# Fitting an antibody to the surface of ThiS

On the sulfur carrier protein ThiS from Campylobacterota, a short helix rich in glutamate runs into a polar loop bearing serines, a tyrosine and a lysine. The starting binder, an antibody Fv, covers this surface, with its heavy chain over the helix and its light chain at the loop. None of these binders has been made or tested, so every structure and outcome is a computed prediction.

Target sequence: MISVNGEIKEFKGEHISIKELLEEMSYSKGIAVALNETFVLKTKYKETIIKDGDRLDILSPVQGG

Starting design: VH: QVQLVQSGAEVKKPGASVKVSCKASGYGSTKGPLNWVRQATGQGLEWMGWISLLLGATGYAQKFQGRVTMTRNTSISTAYMELSSLRSEDTAVYYCARLRWEGDGSSFDYWGQGTTVTVSS VL: QSVLTQPPSVSAAPGQKVTISCSGSSSNIGANGVSWYQQLPGTAPKLLIYDTSNRPSGIPDRFSGSKSGTSATLGITGLQTGDEADYYCGTKDGSSGNTWVFGGGTKLTVL

Predicted structure:
Amino acid sequence: MISVNGEIKEFKGEHISIKELLEEMSYSKGIAVALNETFVLKTKYKETIIKDGDRLDILSPVQGG
Amino acid sequence: QVQLVQSGAEVKKPGASVKVSCKASGYGSTKGPLNWVRQATGQGLEWMGWISLLLGATGYAQKFQGRVTMTRNTSISTAYMELSSLRSEDTAVYYCARLRWEGDGSSFDYWGQGTTVTVSS
Amino acid sequence: QSVLTQPPSVSAAPGQKVTISCSGSSSNIGANGVSWYQQLPGTAPKLLIYDTSNRPSGIPDRFSGSKSGTSATLGITGLQTGDEADYYCGTKDGSSGNTWVFGGGTKLTVL
């Protein structure tokens, strides 16, 4: 169970990266991700594994979209 | 290797519903949202929407909003697409395909074999 | 009609080269990597090119991709009769809720 932008998500599947989570939620490029209040570089999305109890904040600057 | 295997051909009358299944197998096969894409005979590819096998989240193309429902059964790694109020224009081959994100783009790296749905009186 | 514009058909002789264009907008091709799909008669589409220019394992280097601005191009050199197929470009589109769009398809004939 994890928090994404304050919303609780339950998932089955123990080894999901930030990249994989973004794919599953259909996010596109131009976003920023903080894991437990620490920003994660885009180049680290694939290797950063989300753990039970983690909090993700996903920021999408879509105003010019 | 990821493999997507779809249910068999369907023949329906106008006004009915159809439910097509797509079973994912292989290492990592539940990762990446499954998208549904259809193709009428002699026509191009038409994106219908997506479902996450892992999270259950969905998104539907506006054209199909209100007629399409995508669901999943995680215990058998299977996604379903149900299209209601069928018309002859819904006659098509329906594909499931897995989306993966690489670099600045996403793509459909694995496709099911397709399911022919025929809607006729 | 399709959001991405492709020529309806192209043709060339065996051994020659062709390009297939895919024209879009700043909300799709201009903002996102482009993918290309080959559909042989009677089969499901198959990924040829991802993220604009990359080939999956098993795709020969005579298939290439690029983009400039809001337009993408698939190049095929050394044409073979087995390349006769329909070719589709695709990408995400941010203009209407982050949807997926395909080009209308291009029929390649090898004469």
């Amino acid at each position: 169970m994890i928090s994404v932008n304050g919303e609780i998500k339950e998932f089955k599947g123990e080894h999901i990266s930030i990249k994989e989570l973004l794919e599953e939620m259909s996010y596109s490029k131009g976003i920023a991700v903080a894991l437990n209040e620490t920003f994660v570089l885009k180049t680290k999305y694939k290797e950063t594994i989300i753990k039970d109890g983690d909090r993700l904040d996903i920021l999408s600057p879509v105003q010019g979209g | 290797q990821v493999q997507l295997v779809q249910s068999g051909a369907e023949v329906k009358k106008p006004g009915a519903s159809v439910k097509v299944s797509c079973k994912a197998s292989g290492y990592g096969s539940t990762k990446g949202p499954l998208n549904w894409v259809r193709q009428a005979t002699g026509q191009g590819l038409e994106w219908m929407g997506w479902i996450s096998l892992l999270l259950g989240a969905t998104g539907y193309a506006q054209k199909f909003q209100g007629r399409v429902t995508m669901t999943r059964n995680t215990s058998i790694s299977t996604a379903y697409m149900e299209l209601s109020s069928l018309r002859s224009e819904d006659t098509a081959v329906y594909y499931c395909a897995r989306l993966r994100w690489e670099g600045d783009g996403s793509s459909f790296d694995y496709w099911g074999q397709g399911t022919t749905v025929t809607v006729s009186s | 009609q399709s959001v991405l514009t492709q020529p309806p058909s192209v043709s060339a002789a065996p051994g020659q080269k062709v390009t297939i264009s895919c024209s879009g907008s700043s909300s799709n091709i201009g903002a996102n990597g482009v993918s290309w799909y080959q559909q042989l008669p009677g089969t499901a589409p198959k990924l040829l090119i991802y993220d604009t220019s990359n080939r999956p394992s098993g795709i020969p280097d005579r298939f290439s991709g690029s983009k400039s601005g809001t337009s993408a191009t698939l190049g095929i050199t050394g044409l073979q009769t087995g390349d006769e197929a329909d070719y589709y470009c695709g990408t995400k589109d941010g203009s209407s809720g982050n949807t997926w769009v395909f080009g209308g398809g291009t029929k390649l004939t090898v004469l």

Numbering is sequential along each chain and follows no antibody scheme. Numbered binder residues are marked heavy-chain or light-chain, and all others belong to the target. Each round modifies the baseline, the best design so far.

## Heavy-chain W50L

Heavy-chain Trp50, in CDR-H2, rests against Met25 and Ser26. Would swapping the baseline for the W50L variant improve binding?

No, the prediction is a setback, with no reliable binding pose. Leucine probably cannot replace the broad indole surface at the end of the helix.

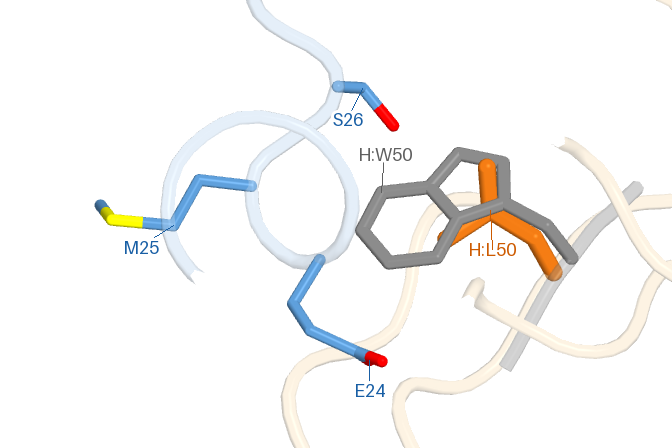
Heavy-chain W50L, with the old side chain gray, the new one orange, and target Glu24, Met25 and Ser26 blue. These views use one predicted model apiece and draw its polar contacts as dashes; a bond that most other predictions lack is treated as absent in the text.

## Heavy-chain G32H/S52R/R100K/G103Y

Heavy-chain Gly32 and Ser52 hydrogen-bond to target Glu24, heavy-chain Arg100 pairs with Glu20 and Glu23, and heavy-chain Gly103 grazes Lys42. What would you predict for target engagement when all four change?

Probably weaker engagement. The binder has no convincing placement. Larger residues may crowd Glu24, though this round isolates no cause.

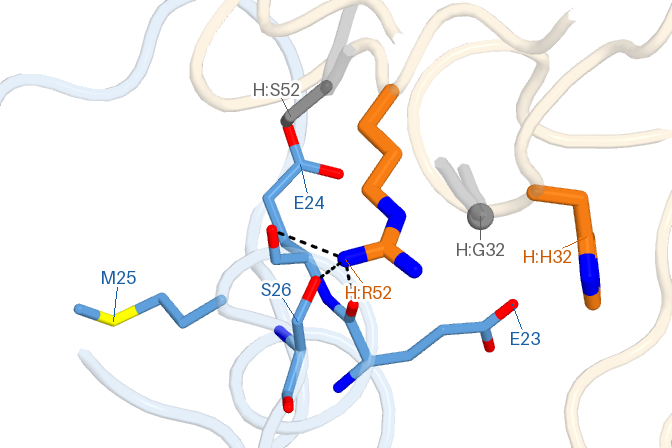
Heavy-chain G32H/S52R beside target Glu23, Glu24, Met25 and Ser26.

## Heavy-chain K31Y/L53Y/R100N and light-chain A31W

Heavy-chain Lys31 and Arg100 form salt bridges with target Glu20, heavy-chain Leu53 brushes Glu24, and the backbone of light-chain Ala31 hydrogen-bonds to Lys29. Would this variant bind any differently from the baseline?

Yes, it is predicted to bind more weakly, and its pose is uncertain. Losing positive charge over an acidic helix could be responsible, as could the added aromatic bulk.

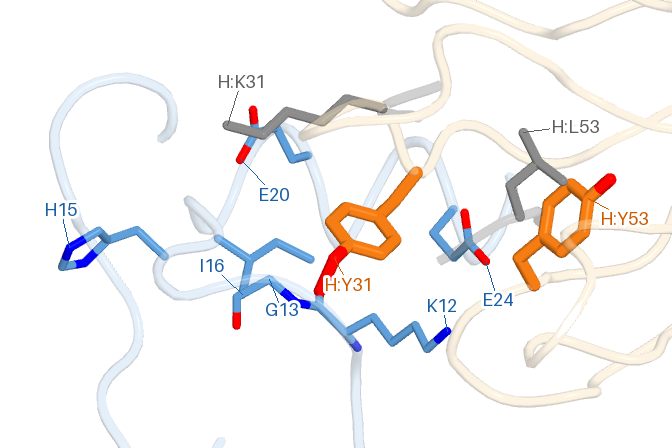
Heavy-chain K31Y/L53Y near target His15, Ile16, Glu20 and Glu24.

## Heavy-chain P33R/L54V/D104G and light-chain N98D

Heavy-chain Pro33 and Leu54 lie against target Glu24, heavy-chain Asp104 pairs with Lys42, and light-chain Asn98 hydrogen-bonds to the Ser26 backbone. Do these changes tend to improve or spoil binding?

They tend to spoil predicted binding. Replacing the proline may loosen CDR-H1, but without a dependable pose the cause stays open.

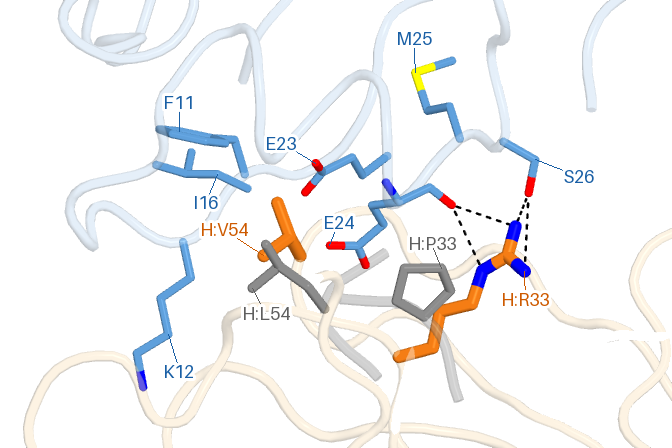
Heavy-chain P33R/L54V with target Phe11, Ile16, Glu23 and Glu24.

## Heavy-chain W50K

Lysine replaces the heavy-chain Trp50 ring that covers Met25 and Ser26. Would this variant be an improvement on the baseline?

No, it is a computed setback and has no well-defined pose. Since leucine also falls short, the position seems to need a large, flat side chain.

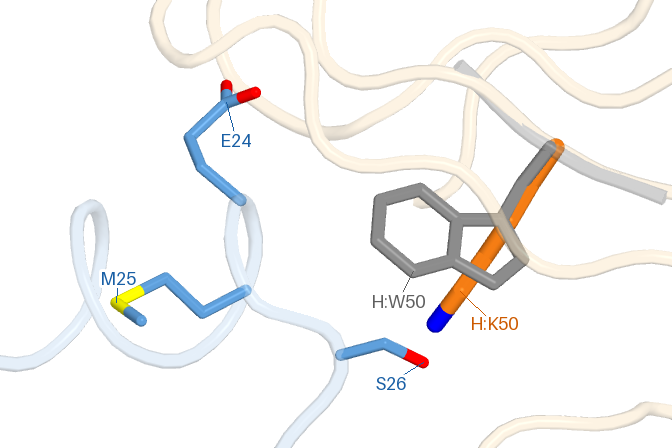
Heavy-chain W50K laid onto the baseline pose, with target Glu24, Met25 and Ser26.

## Heavy-chain G32H

Heavy-chain Gly32, in CDR-H1, hydrogen-bonds to Glu24 through its backbone. What consequence would you expect from histidine here, with nothing else changed?

Weaker engagement is predicted, and no clear pose emerges. Glycine's small size or backbone freedom probably lets the loop approach Glu24.

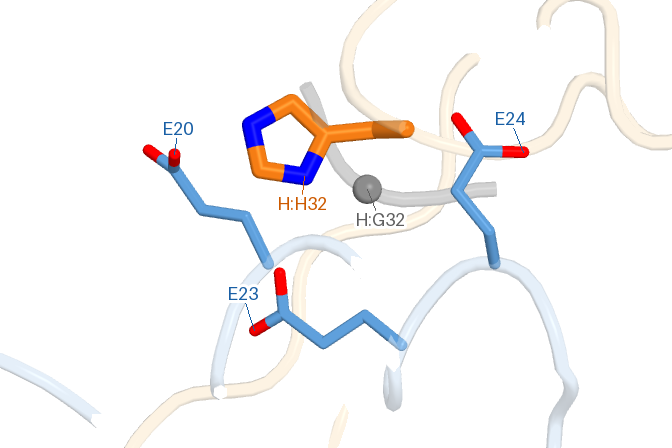
Heavy-chain G32H beside target Glu20, Glu23 and Glu24.

## Heavy-chain E102Q

Heavy-chain Glu102, in CDR-H3, forms a salt bridge with Lys19. Would neutral glutamine leave binding any different?

No, predicted binding is essentially the same, and the starting design remains the baseline. The glutamine makes no lasting contact, and heavy-chain Arg100 loses its bridge to Glu20. Meanwhile, heavy-chain Pro33, Leu54 and Leu55 gain packing against target Ser26, Phe11 and Met25, respectively. Either the bridges contribute little or the packing compensates.

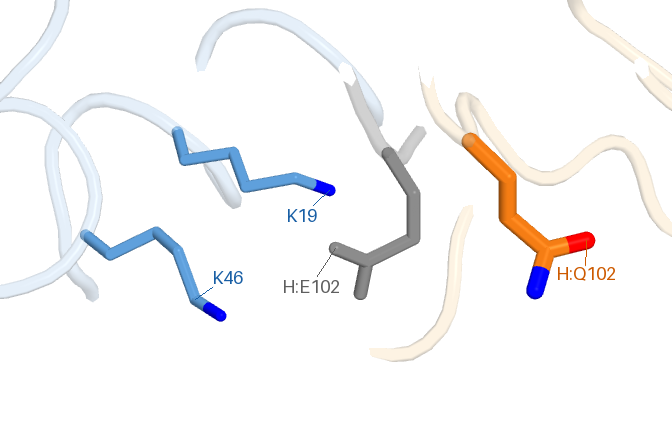
Heavy-chain E102Q with target Lys19 and Lys46.

## Heavy-chain T30N/G32R/R100K and light-chain N32W

Heavy-chain Thr30 skims Glu24, heavy-chain Gly32 hydrogen-bonds to it, and heavy-chain Arg100 bridges Glu20 and Glu23. Light-chain Asn32 just reaches Lys29. Is this combination likely to help or harm binding?

It is predicted to harm it, leaving the placement unresolved. Losing the glycine is a plausible cause, given the result with histidine alone.

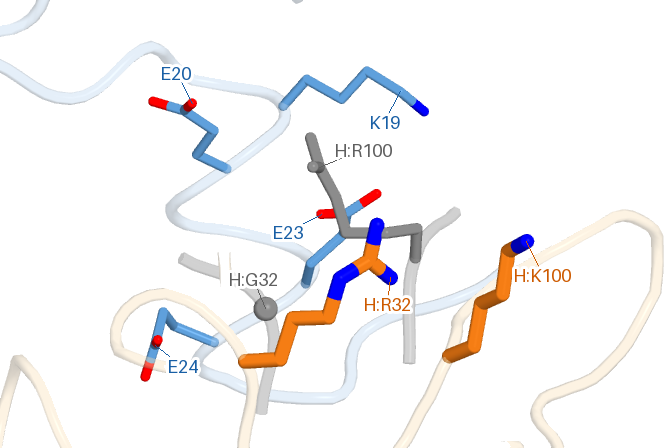
Heavy-chain G32R/R100K near target Lys19, Glu20, Glu23 and Glu24.

## Heavy-chain T30L/K31Y/L54E and light-chain G94N

Heavy-chain Lys31 engages Glu20 and the His15 backbone. Heavy-chain Leu54 leans on Glu24, which heavy-chain Thr30 only grazes, and light-chain Gly94 has no consistent partner. Would adopting these changes improve binding?

No, a setback is expected, with no trustworthy pose. The new glutamate may be repelled by Glu24, although the other changes could contribute.

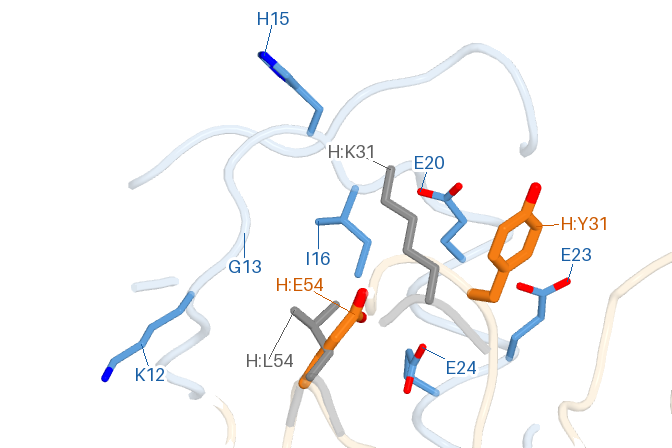
Heavy-chain K31Y/L54E laid onto the baseline pose, near target His15, Glu20 and Glu24.

## Heavy-chain P33D/S52F/D104S

Heavy-chain Pro33 sits against Glu23 and Glu24, heavy-chain Ser52 hydrogen-bonds to Glu24, and heavy-chain Asp104 pairs with Lys42. How should target engagement respond to replacing them?

It is predicted to weaken, with no settled pose, so the starting design stays. Aspartate would bring negative charge to the acidic helix, and phenylalanine lacks serine's hydroxyl. Either might explain the loss.

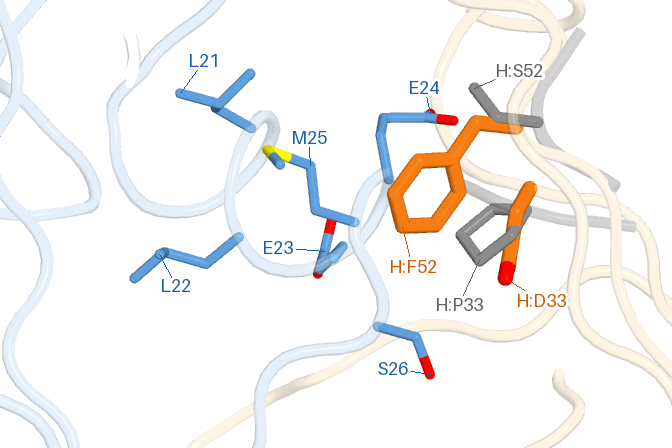
Heavy-chain P33D/S52F laid onto the baseline pose, with target Leu21 through Ser26.

## Heavy-chain W101F

Heavy-chain Trp101, in CDR-H3, contacts Leu22, Glu23 and Ser28, while its backbone hydrogen-bonds to Lys19 and Glu23. Would the phenylalanine variant bind any differently?

Yes, it is predicted to bind more strongly and becomes the baseline. The pose shifts, setting the ring against Glu23 and Ser26 without the old backbone bonds. Heavy-chain Leu55 reaches Leu21, and light-chain Lys92 bonds to the Ser26 backbone. Heavy-chain Lys31 leaves His15, and heavy-chain Arg100 escapes the like charge of Lys19. The smaller ring may let the whole binder seat better.

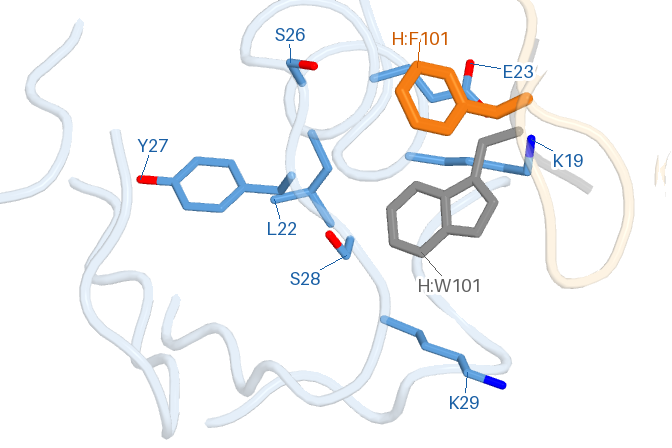
Heavy-chain W101F with target Leu22, Glu23, Ser26 and Ser28.

## Heavy-chain K31R and light-chain K92Q/N98R

Heavy-chain Lys31 now only brushes Glu24. In CDR-L3, light-chain Lys92 hydrogen-bonds to Ser26, and light-chain Asn98 to Ser28 and the Ser26 backbone. Do these replacements tend to improve or spoil binding?

They tend to improve modelled binding, and all are carried forward. Heavy-chain Arg31 forms a salt bridge with Glu14, and light-chain Gln92 hydrogen-bonds to Ser28. Light-chain Arg98 lies along Ser26 and Tyr27, bonding to Tyr27 and the Met25 backbone. Arginine's reach plausibly helps, though this round cannot apportion the credit.

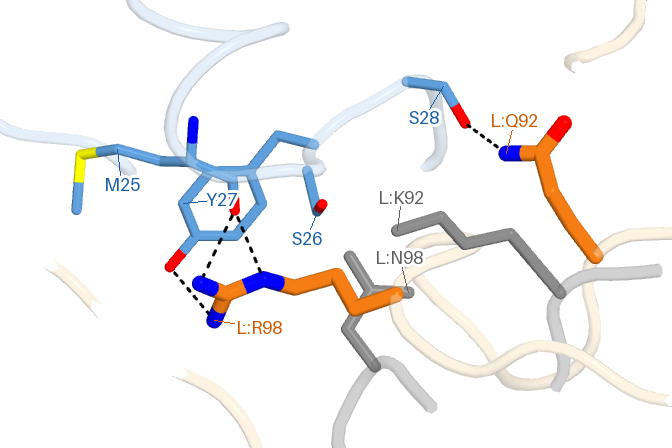
Light-chain K92Q/N98R beside target Met25, Ser26, Tyr27 and Ser28.

## Heavy-chain R31L/L54I and light-chain S96L/G97S

Heavy-chain Arg31 pairs with Glu14, and heavy-chain Leu54 nestles among Phe11, Glu14, Ile16 and Glu24. Light-chain Ser96 contacts Tyr27 and the Ser28 backbone, while light-chain Gly97 skims the same loop. Would this variant improve on the baseline?

No, it is predicted to be a lateral move and is not kept. Heavy-chain Leu31 and Ile54 contact only target Glu24, and neither new light-chain residue holds a contact. Heavy-chain Pro33 gains packing against Glu23 and Ser26, but the contacts do not fully explain why the losses cost so little.

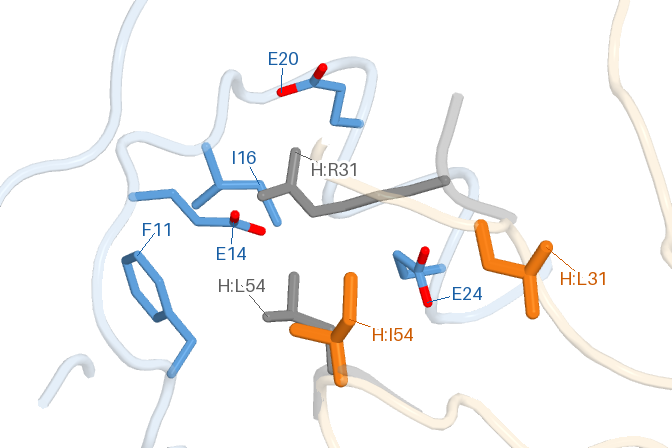
Heavy-chain R31L/L54I with target Phe11, Glu14, Ile16 and Glu24.

## Heavy-chain A57D/L99M/S106A and light-chain N32D

Heavy-chain Ala57 touches Met25, heavy-chain Leu99 grazes Ser26, and heavy-chain Ser106 has no regular target partner. Light-chain Asn32, in CDR-L1, hydrogen-bonds to Lys29. What do you predict for engagement after these changes?

Probably stronger engagement, and this variant becomes the baseline. Heavy-chain Asp57 forms a salt bridge with Lys9, despite nearby Glu7. Light-chain Asp32 forms another with Lys29, whose hydrogen bond to the binder backbone moves from light-chain Ala31 to light-chain Gly94. The other two changes add no contacts, so pairing with the lysines is the likeliest explanation, though neither aspartate is tried alone.

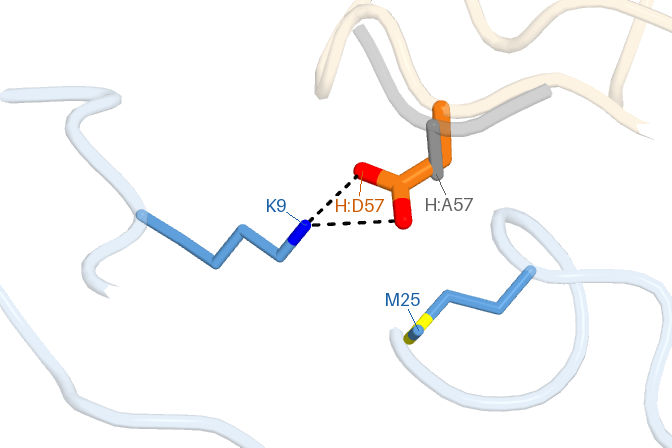
Heavy-chain A57D with target Lys9 and Met25.

## Light-chain R98I

Light-chain Arg98 lies against Tyr27 and hydrogen-bonds to both that residue and the Met25 backbone. Would isoleucine make any difference to binding?

Yes, predicted binding is far weaker. Isoleucine keeps the Tyr27 packing, but its side chain cannot hydrogen-bond, and the bridge from light-chain Asp32 to Lys29 also disappears. Backbone carbonyls at the end of a helix suit a positively charged donor, so the arginine may anchor the light chain there.

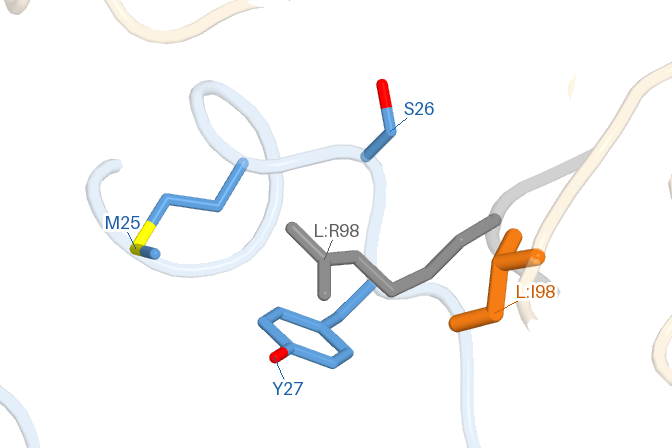
Light-chain R98I beside target Met25, Ser26 and Tyr27.

## Heavy-chain R31L and light-chain D32N/R98N

Heavy-chain Arg31 pairs with Glu14, light-chain Asp32 pairs with Lys29, and light-chain Arg98 holds Met25 and Tyr27. Would these neutral replacements tend to help or hurt binding?

They are predicted to hurt it, so the baseline stands. Both salt bridges vanish, and light-chain Asn98 bonds to Ser28 and the Ser26 backbone, apparently too short to reach Met25. Any of these differences may contribute.

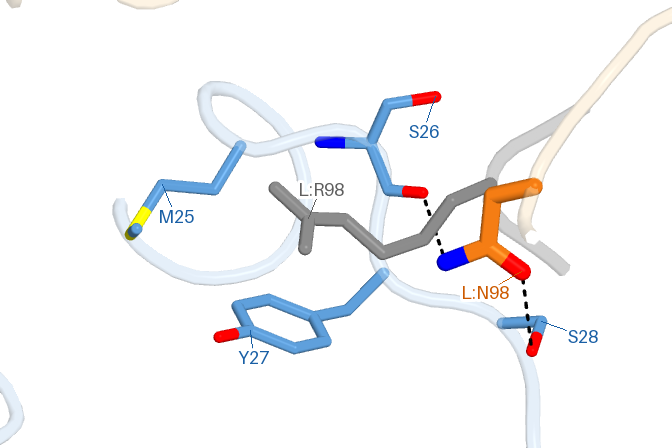
Light-chain R98N with target Met25, Ser26, Tyr27 and Ser28.

## Light-chain S96F

Light-chain Ser96 rests on Tyr27 and shares a backbone-to-backbone hydrogen bond with Ser28. Would trading it for phenylalanine improve the binder?

No, the computed result is a lateral change, and serine stays. Phenylalanine keeps those contacts, spreads onto Gly30, Ile31 and Ser60, and adds a backbone bond to Lys29. Light-chain Arg98 gains contact with Ser26 but loses its hydrogen bond to Tyr27. A wider footprint need not mean stronger predicted binding.

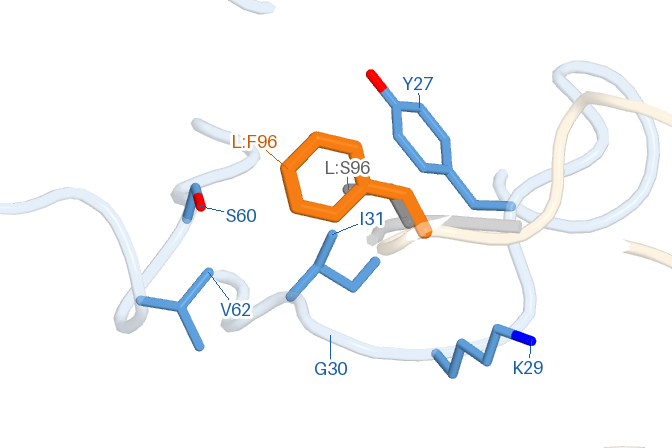
Light-chain S96F near target Tyr27, Gly30, Ile31 and Ser60.

## Heavy-chain D57R and light-chain S95G/S96R

Heavy-chain Asp57 pairs with Lys9 near Glu7. Light-chain Ser95 lightly touches Lys29 and Gly30, and light-chain Ser96 meets Tyr27 and Ser28. What consequence for engagement would you predict?

Probably far weaker engagement. No credible pose is found, and the changes are dropped. Arginines near Lys9 and Lys29 may be repelled, and glycine may loosen CDR-L3, but these effects cannot be separated.

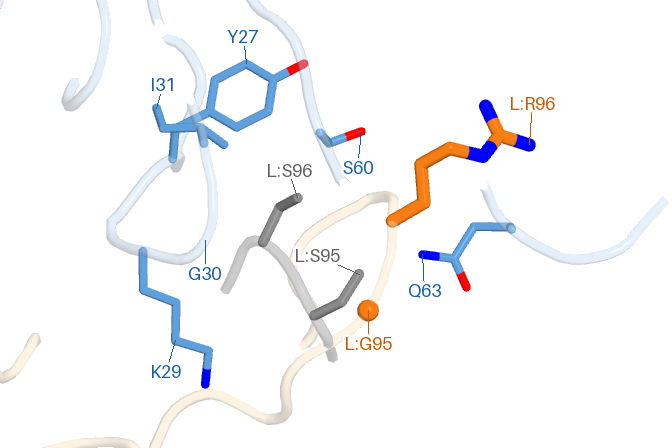
Light-chain S95G/S96R laid onto the baseline pose, near target Tyr27, Lys29, Gly30 and Ile31.

## The best design and what the target favors

The best design carries heavy-chain K31R/A57D/L99M/W101F/S106A and light-chain N32D/K92Q/N98R. Its predicted binding is far better than that of the starting design, and its interface is modelled with moderate confidence.

Final design: VH: QVQLVQSGAEVKKPGASVKVSCKASGYGSTRGPLNWVRQATGQGLEWMGWISLLLGDTGYAQKFQGRVTMTRNTSISTAYMELSSLRSEDTAVYYCARMRFEGDGASFDYWGQGTTVTVSS VL: QSVLTQPPSVSAAPGQKVTISCSGSSSNIGADGVSWYQQLPGTAPKLLIYDTSNRPSGIPDRFSGSKSGTSATLGITGLQTGDEADYYCGTQDGSSGRTWVFGGGTKLTVL

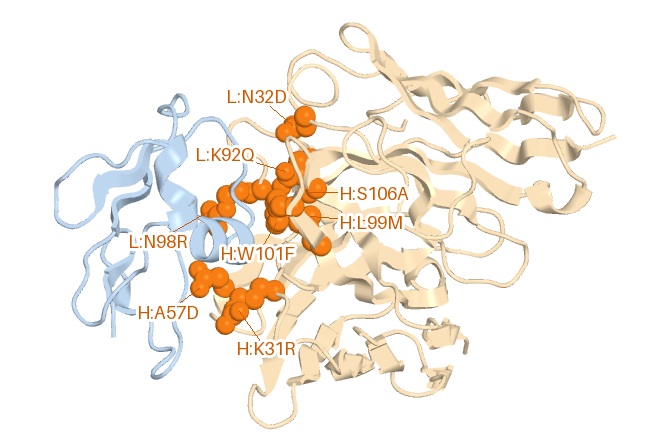
The final complex, with the target pale blue, the binder pale orange, and side chains that differ from the start as orange spheres.

Over the helix, the predictions favor small residues that hydrogen-bond to target Glu24, namely heavy-chain Gly32 and, less certainly, heavy-chain Ser52. They also favor aromatic rings sized to their sites: heavy-chain Trp50 over Met25 and Ser26, and the smaller heavy-chain Phe101 beside Glu23. Heavy-chain Leu54 and Leu55 supply nonpolar packing around target Phe11.

Where the helix meets the loop, the clearest preference is for a long hydrogen-bond donor, light-chain Arg98, reaching the Met25 backbone, with polar light-chain Gln92 alongside. Around the rim, the favored design matches charges: heavy-chain Arg31 with Glu14, heavy-chain Asp57 with Lys9, and light-chain Asp32 with Lys29. Support for these pairs comes from grouped changes, and the first is lost in one round without a net cost.

The predictions argue against bulk in place of heavy-chain Gly32, a nonaromatic replacement for heavy-chain Trp50, and a hydrophobic replacement for light-chain Arg98. More tentatively, they also disfavor acids facing the helix glutamates and positive charges facing Lys9 or Lys29.